Designing a minibinder against a DUF4865 family protein

The binder covers a sheet of strands on its target, a DUF4865 family protein, along with the neighboring loops and C-terminal tail. Aromatic side chains lie across this surface, interspersed with arginines.

Target sequence: MSLHYEVVFTCFLREDTPAPVLGALRWHLGLTEEPPRGYGEEEHAYPLLSPDPHSRLPGGDFASLRLQDEGWGLYSRTYWLDDDMGELVTLLDLLAPHIARPGPGGFFREEDETRPTVFTFRDGAYEALKP

Starting binder: GLDLNDEDFESQEDLLDFLVDFFAEQLEGMARNFGVPFDFDEVRDALLDIVDDGAEEGFTEDDYLDAFFDFYDEQFEEYRRESQ

Folding the sequences together gives this model.
């Protein structure tokens, strides 16, 4: 059986995040059918944060991007195959320059694992921390 | 893939402070996603109760994580149900 992961983003982007970045995020979340021009043009590119109707996570997947007082709130939960985990860097590279609230901004863990790996953001960069 | 950075906390108290803040932030984001009311002090107090109970019972770090994720999963189900 293939190994699966819970991947969660709970972070805020600056209100002035460039429209192409917001467009890429909306496409990743499955909120739009097409990516912005020039984004995701590689062969086999696919949206990374679209809720999976076959998710086995308790309560299922979700995806949202909403402008709030603190900036753009990104709230997503996705059920990934191990093969998808190489794409975390794609998302973290997209997000980190635009993070409004430094500190923890999400996590991943294996489907049956207790210990998470936490994404932390600071000064335009990110780190993964396994407590 | 992603390079992991193992961080040694100076004490269990520092680790638990980090985890309490981490889980409170995750639950805040979830509640905002579902558009349901969120009371930060109430959630933080519930997480701190887990810390206090674990201290009395001699919890390991894995025991704390199990309890925190049990609480997280329970709150997630409640937020989802309340939003519907």
């Amino acid at each position: 059986m293939s190994l699966h992961y819970e991947v969660v983003f709970t972070c805020f982007l600056r209100e002035d995040t460039p429209a192409p970045v917001l467009g890429a995020l909306r496409w990743h979340l499955g909120l739009t059918e097409e990516p912005p021009r020039g984004y995701g043009e590689e062969e086999h590119a696919y949206p990374l944060l679209s809720p999976d109707p076959h998710s086995r996570l308790p309560g299922g997947d979700f995806a949202s991007l909403r402008l709030q007082d603190e900036g753009w709130g990104l709230y997503s939960r996705t059920y990934w195959l191990d093969d998808d985990m190489g794409e975390l860097v794609t998302l973290l590279d997209l997000l980190a320059p635009h993070i409004a609230r430094p500190g923890p901004g999400g996590f991943f863990r294996e489907e049956d694992e207790t210990r998470p790996t936490v994404f932390t953001f600071r000064d335009g960069a990110y780190e993964a921390l396994k407590p | 893939g992603l390079d992991l950075n193992d961080e040694d906390f100076e004490s269990q108290e520092d680790l638990l402070d980090f985890l309490v803040d981490f889980f409170a932030e995750q639950l805040e984001g979830m509640a905002r996603n579902f558009g349901v009311p969120f009371d930060f002090d109430e959630v933080r107090d519930a997480l701190l109760d887990i810390v206090d109970d674990g201290a009395e019972e001699g919890f390991t770090e894995d025991d704390y994580l199990d309890a925190f994720f049990d609480f997280y999963d329970e709150q997630f189900e409640e937020y989802r149900r309340e939003s519907q």

The binder meets the target through its N-terminal loop and helices 1 and 3. All structures and binding outcomes here come from prediction, not measurement. Each design mutates the parent sequence, the best so far, and replaces it only after a predicted gain.

1. With N33F, computed binding goes down. In helix 1, Asn33 hydrogen-bonds to target Ser64 and rests against Phe62 and Tyr75. Of these, phenylalanine keeps only Tyr75, and neighboring binder Arg32 loses its hydrogen bond to target Gln68. The ring apparently fails to repay the lost polar contacts.

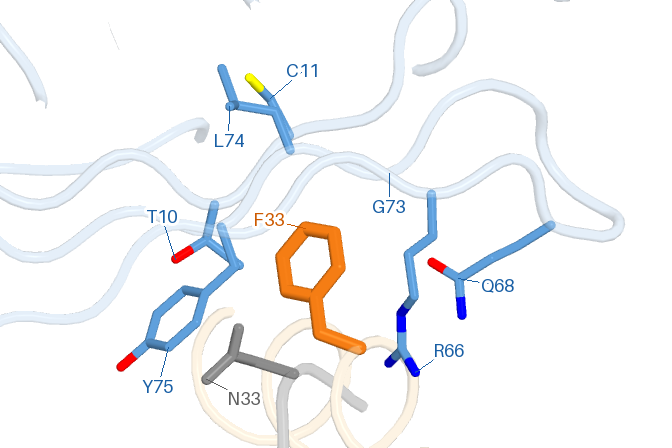
N33F (old side chain gray, new orange) near target Arg66, Gln68 and Tyr75 (blue). Each close-up shows one of several predicted models, with close polar atoms joined by dashes; the text counts only contacts that most of the models share.

2. E25D+N33D+D66G gives a large predicted loss. Asp33 retains the hydrogen bond to target Ser64 but loses the backbone bond to Arg66. Gly66 in helix 3 gives up a hydrogen bond to target Thr114, and Asp25 makes no lasting contact. Glycine may also destabilize its helix.

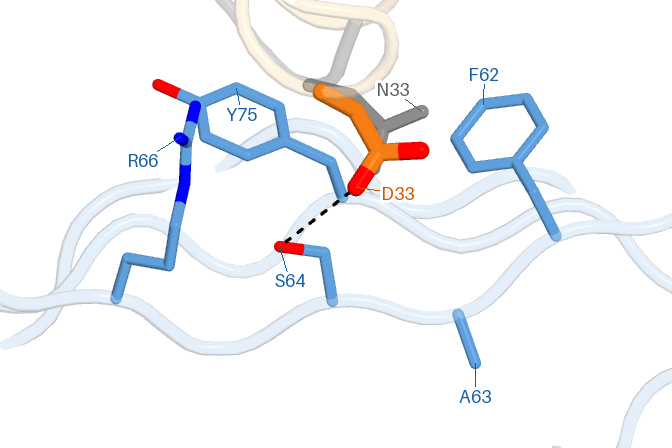
N33D beside target Phe62, Ser64, Arg66 and Tyr75.

3. D3R+Q26W+D73Y is predicted to bind more weakly. Trp26 in helix 1 reaches target Val8 but forfeits a hydrogen bond to Thr10, while Tyr73 in helix 3 loses the salt bridge to target Arg109. These losses may outweigh Arg3's new backbone bond to target Ala128.

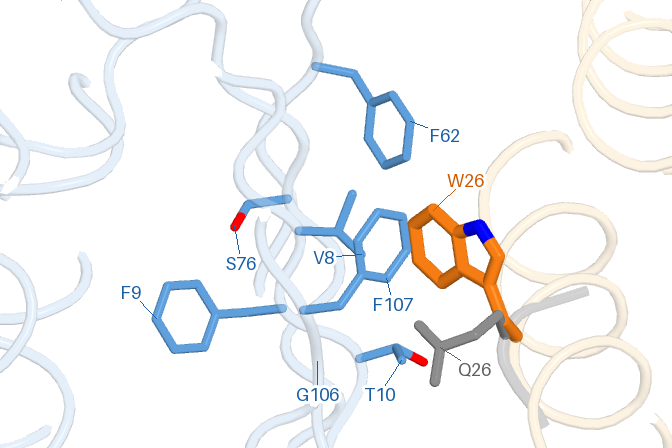
Q26W among target Val8, Thr10 and Phe107.

4. E77Q leaves computed binding essentially unchanged and is not kept. The hydrogen bond from this helix 3 position to the backbone of target Gly59 disappears, which suggests that it contributes little.

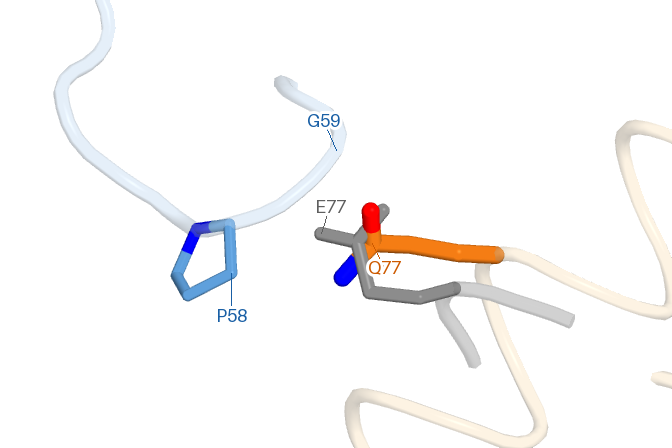
E77Q beside target Pro58 and Gly59.

5. With D3P, computed binding goes up. In the N-terminal loop, Asp3 only grazes target Ala128, whereas Pro3 forms a backbone hydrogen bond with it and lies against target Tyr126 and Glu127. Proline restricts backbone motion and may hold the loop along this strand. This design becomes the parent sequence.

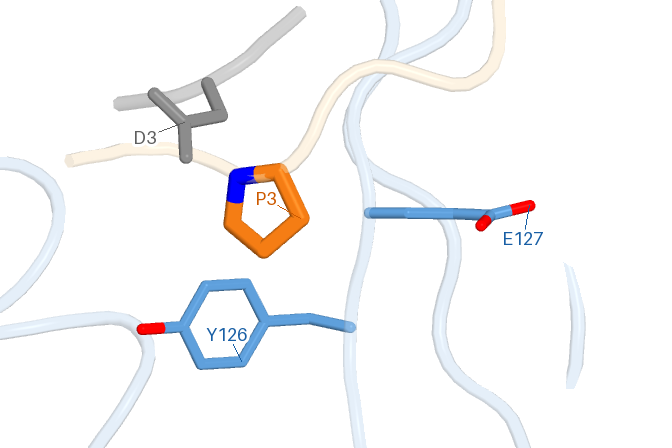
D3P beside target Tyr126 and Glu127.

6. F9Y+E25F+F69D brings a predicted loss. Phe69 in helix 3 covers target Phe107, Arg109, Thr114 and Pro116, but aspartate offers only a salt bridge to Arg109. Tyr9 withdraws from target Pro131. Phe25's new contact with target Arg101 seems too little to replace the lost packing.

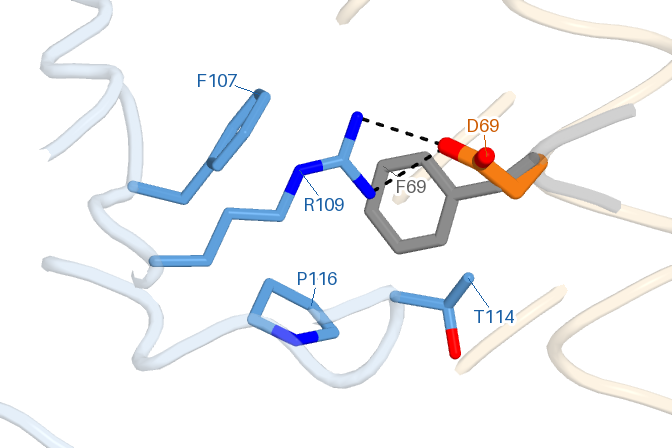
F69D among target Phe107, Arg109, Thr114 and Pro116.

7. Computed binding goes down with F69I+D73S+E77D, all in helix 3. The smaller Ile69 misses target Phe107 and Pro116, Ser73 cannot form the salt bridge to target Arg109, and Asp77 loses the bond to target Gly59. Given design 4, the first two changes are the likelier causes.

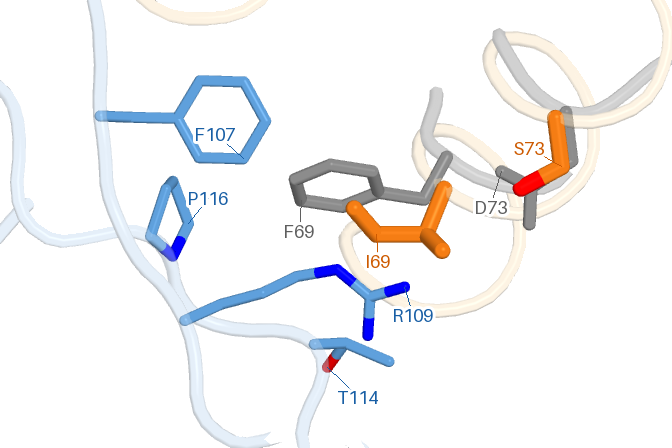
F69I+D73S near target Phe107, Arg109 and Pro116.

8. N5S+L65I+F69N+R80E is predicted to bind much more weakly. Ser5 preserves the backbone bond to target Ala128, but Ile65 and Asn69 both leave target Pro116, and Glu80 loses a hydrogen bond to target Gly59. Helix 3 probably suffers from loosening at several points together.

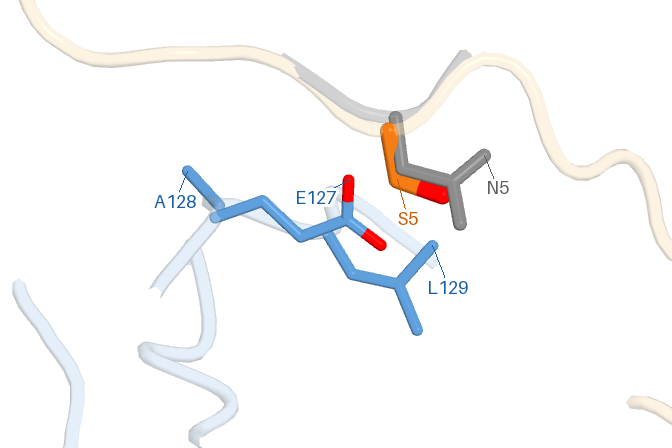
N5S alongside target Glu127, Ala128 and Leu129.

9. N33F, now in the presence of Pro3, gives a predicted loss. The ring reaches target Gly73 and Leu74, yet the hydrogen bond to Ser64 vanishes, as does binder Arg32's side-chain bond to target Gln68. The exchange still seems unfavorable.

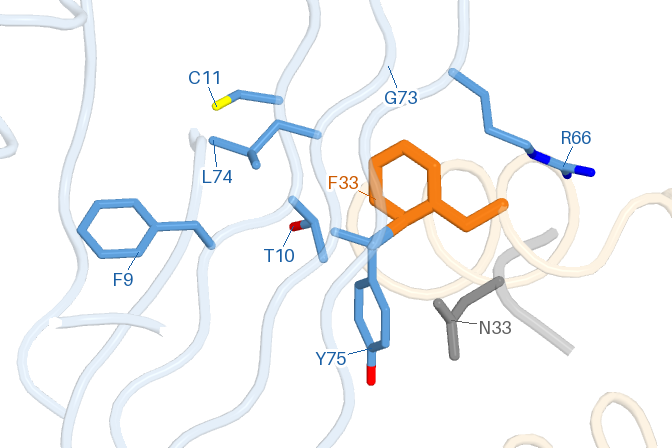
N33F near target Arg66, Gly73, Leu74 and Tyr75.

10. N33F+D66Q+E77I is predicted to bind more tightly. Phe33 now also touches target Thr10, Phe12 and Gln68. Gln66 trades a hydrogen bond for packing against target Thr114, and Ile77 does likewise at target Pro58 and Gly59. Since N33F alone lowers computed binding, the benefit presumably comes from the other mutations or the combination. All three enter the parent sequence.

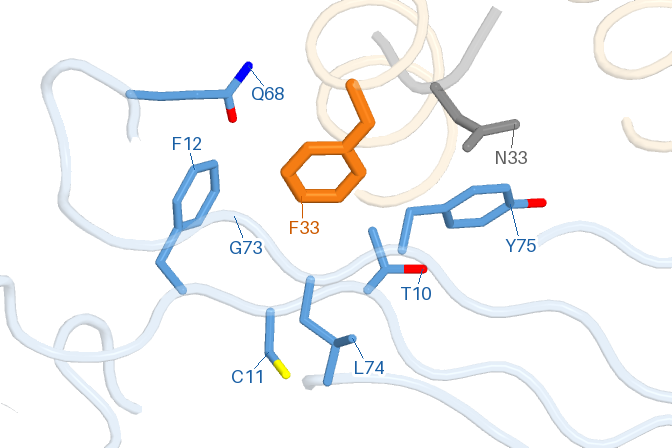
N33F among target Thr10, Phe12, Gln68 and Tyr75.

11. For N5S+F59W+R80E, computed binding goes down. Ser5 drops a hydrogen bond to target Glu127, and Glu80 loses arginine's bonds to the backbone of target Gly59 and Asp61. Binder loop position 59 has no persistent target contact before or after, so any effect there is probably indirect.

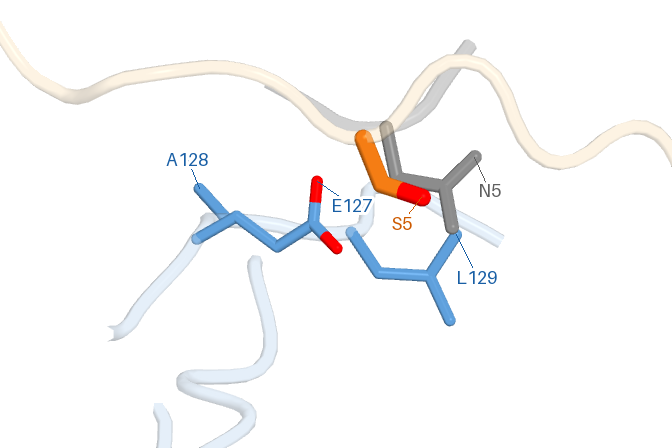
N5S beside target Glu127, Ala128 and Leu129.

12. L15Q+L19Q+F22L+F33D produces a large predicted loss. Leu22 no longer reaches target Pro104 or Phe107, and Gln19 scarcely meets target Pro131. Asp33 hydrogen-bonds to target Ser64 but surrenders the ring's broad packing. Stripping so much nonpolar surface from helix 1 likely spoils its fit to the sheet.

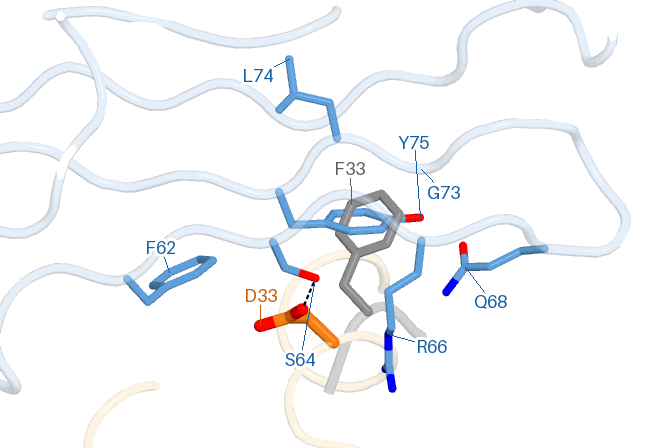
F33D near target Phe62, Ser64, Arg66 and Tyr75.

13. N5S alone makes no appreciable difference to computed binding, and the parent sequence stays. Like asparagine, serine here hydrogen-bonds to target Glu127 and pairs its backbone with Ala128. This points toward the accompanying mutations in designs 8 and 11.

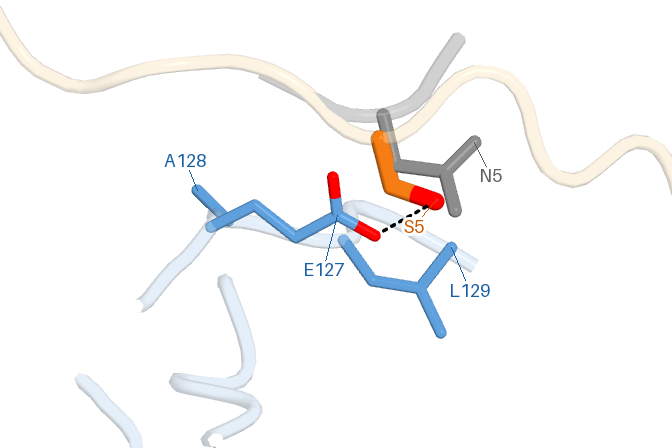
N5S with target Glu127, Ala128 and Leu129.

14. G1S+F69N+R80E is predicted to bind about as well as the parent sequence and is not adopted. Ser1 remains peripheral, Asn69 swaps aromatic packing for a bond to the backbone of target Thr114, and Glu80 loses arginine's hydrogen bonds. New packing elsewhere, including binder Phe18 against target Val118, may compensate.

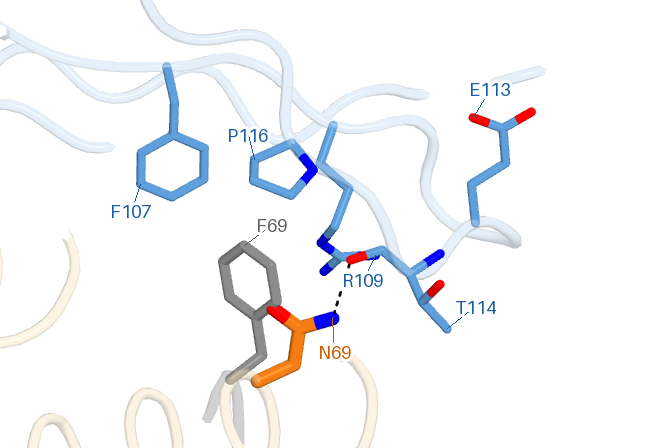
F69N among target Phe107, Arg109, Thr114 and Pro116.

15. With L4R+N5A+F9M+R80V, computed binding goes down sharply. None of the four new residues holds on to the target, so their former contacts with target Glu127, Ala128, Pro131, Gly59 and Asp61 disappear. Binder Leu2 and Pro3 also leave target Tyr126, suggesting that the N-terminal loop peels away.

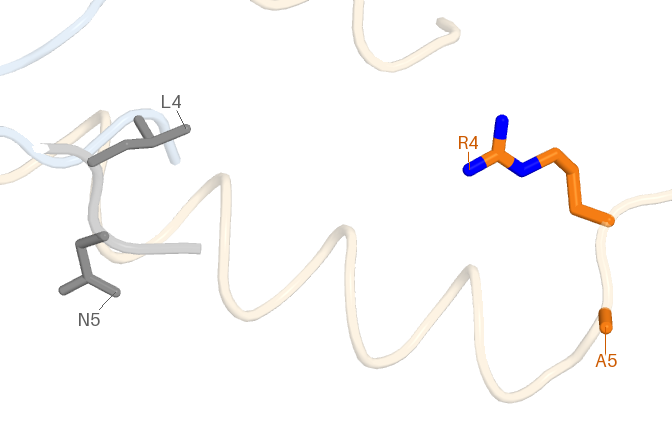
L4R+N5A, with the old binder overlaid on the new pose and no target residue near enough to draw.

16. F9L+G29P+R32K+F76S leads to a large predicted loss. Phe76 in helix 3 nestles among target Gly59, Gly60, Phe62, Tyr75 and Arg77, all of which serine abandons. Leu9 misses target Pro131, and Lys32 keeps only the salt bridge to target Glu70. Pro29 touches target Tyr75 but may distort helix 1.

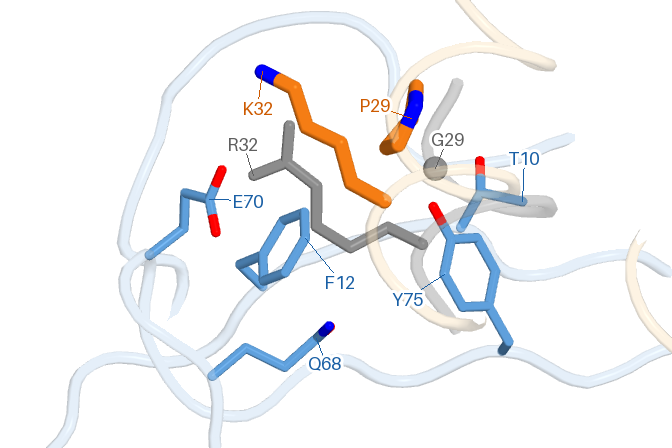
G29P+R32K near target Phe12, Gln68, Glu70 and Tyr75.

17. P3G+N5F+M30F+L65E is predicted to bind far more weakly. Binder positions 3 and 5 both lose their backbone bonds to target Ala128, perhaps because glycine frees the loop, and Glu65 leaves target Pro116. Phe30's new packing against target Val8, Thr10 and Phe62 apparently cannot compensate.

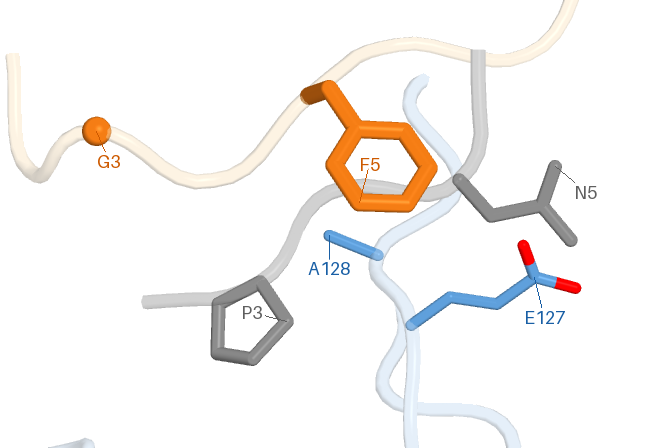
P3G+N5F near target Glu127 and Ala128, with the old binder overlaid on the new pose.

18. N5S+Q26E+G29N+L48Q yields a predicted gain. Glu26 keeps the hydrogen bond to target Thr10 and adds bonds to the backbone of Gly105 and Gly106. Asn29 reaches target Phe12 and the backbone of Pro104, where glycine had no side chain to offer. This network plausibly outweighs the loop's lost backbone bonds to target Ala128. Gln48 in helix 2 stays outside the interface. All four mutations carry forward.

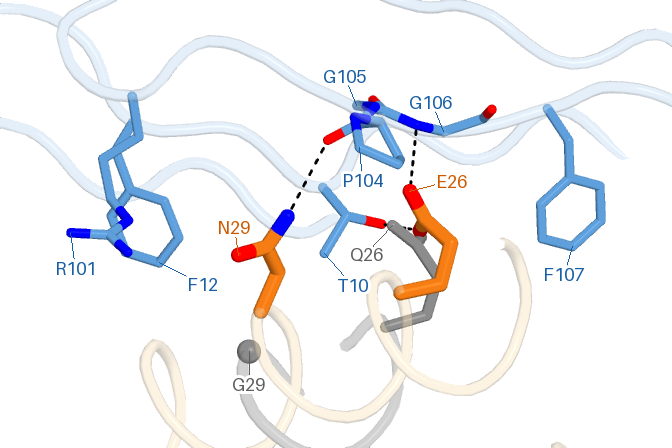
Q26E+G29N among target Thr10, Phe12, Pro104, Gly105 and Gly106.

19. S5Y+E26Y+E61Q+L65E sends computed binding steeply down. Tyr26 adds packing but loses the bonds to target Gly105 and Gly106, whose backbone amides probably suit a carboxylate better. The salt bridge to target Arg115 shifts from binder position 61 to Glu65, which leaves target Pro116. Tyr5's restored backbone bond to target Ala128 seems insufficient.

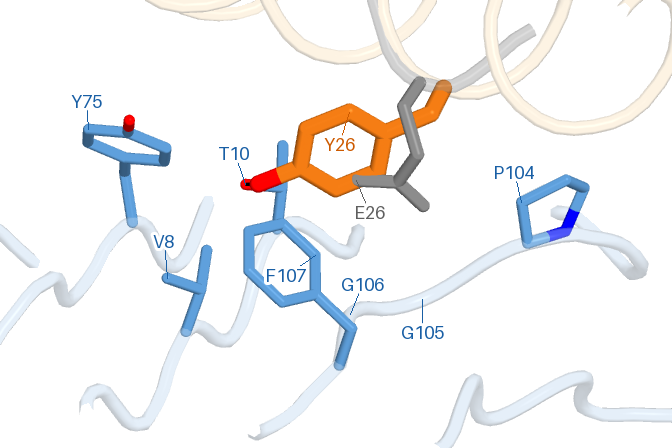
E26Y among target Thr10, Pro104, Gly105, Gly106 and Phe107.

Design 18 is the best overall and is predicted to bind far more tightly than the starting binder. It carries D3P+N5S+Q26E+G29N+N33F+L48Q+D66Q+E77I.

Final sequence: GLPLSDEDFESQEDLLDFLVDFFAEELENMARFFGVPFDFDEVRDALQDIVDDGAEEGFTEDDYLQAFFDFYDEQFIEYRRESQ

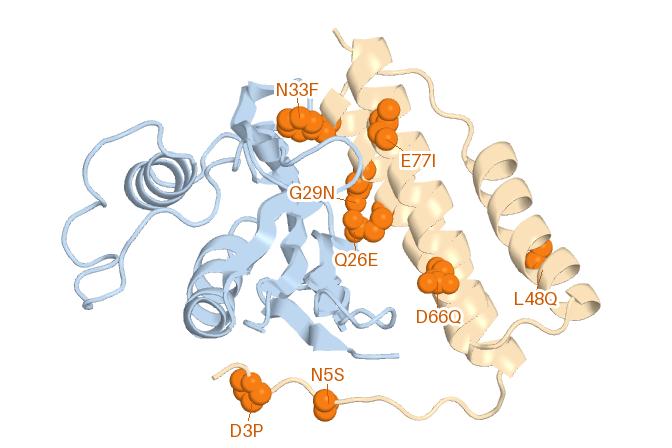
The final complex, with the target pale blue, the binder pale orange and side chains that differ from the start as orange spheres.

Against this target, the predictions favor broad nonpolar packing supported by well-placed hydrogen bonds. In helix 1, Phe22 covers target Pro104, Phe107 and Val118, while polar Glu26 and Asn29, introduced together, engage the target backbone from Pro104 to Gly106. Phe33 lies against target Tyr75, but its introduction is favored only alongside Gln66 and Ile77. In helix 3, the favored designs keep aliphatic Leu65 against target Pro116 and aromatic Phe76 against target Phe62 and Arg77, whereas Phe69 and Arg80 can be replaced in at least one setting. The N-terminal loop does best with rigid Pro3 and with nonpolar Leu4 and Phe9 along the target's final strand and tail.

The predictions disfavor designs with aspartate at binder position 33, a bulky aromatic at 26, glutamate at 65, smaller side chains at 22 or 76, or a detached N-terminal loop. Each of these warnings rests on mutations made in groups, so the share of any single residue remains an inference.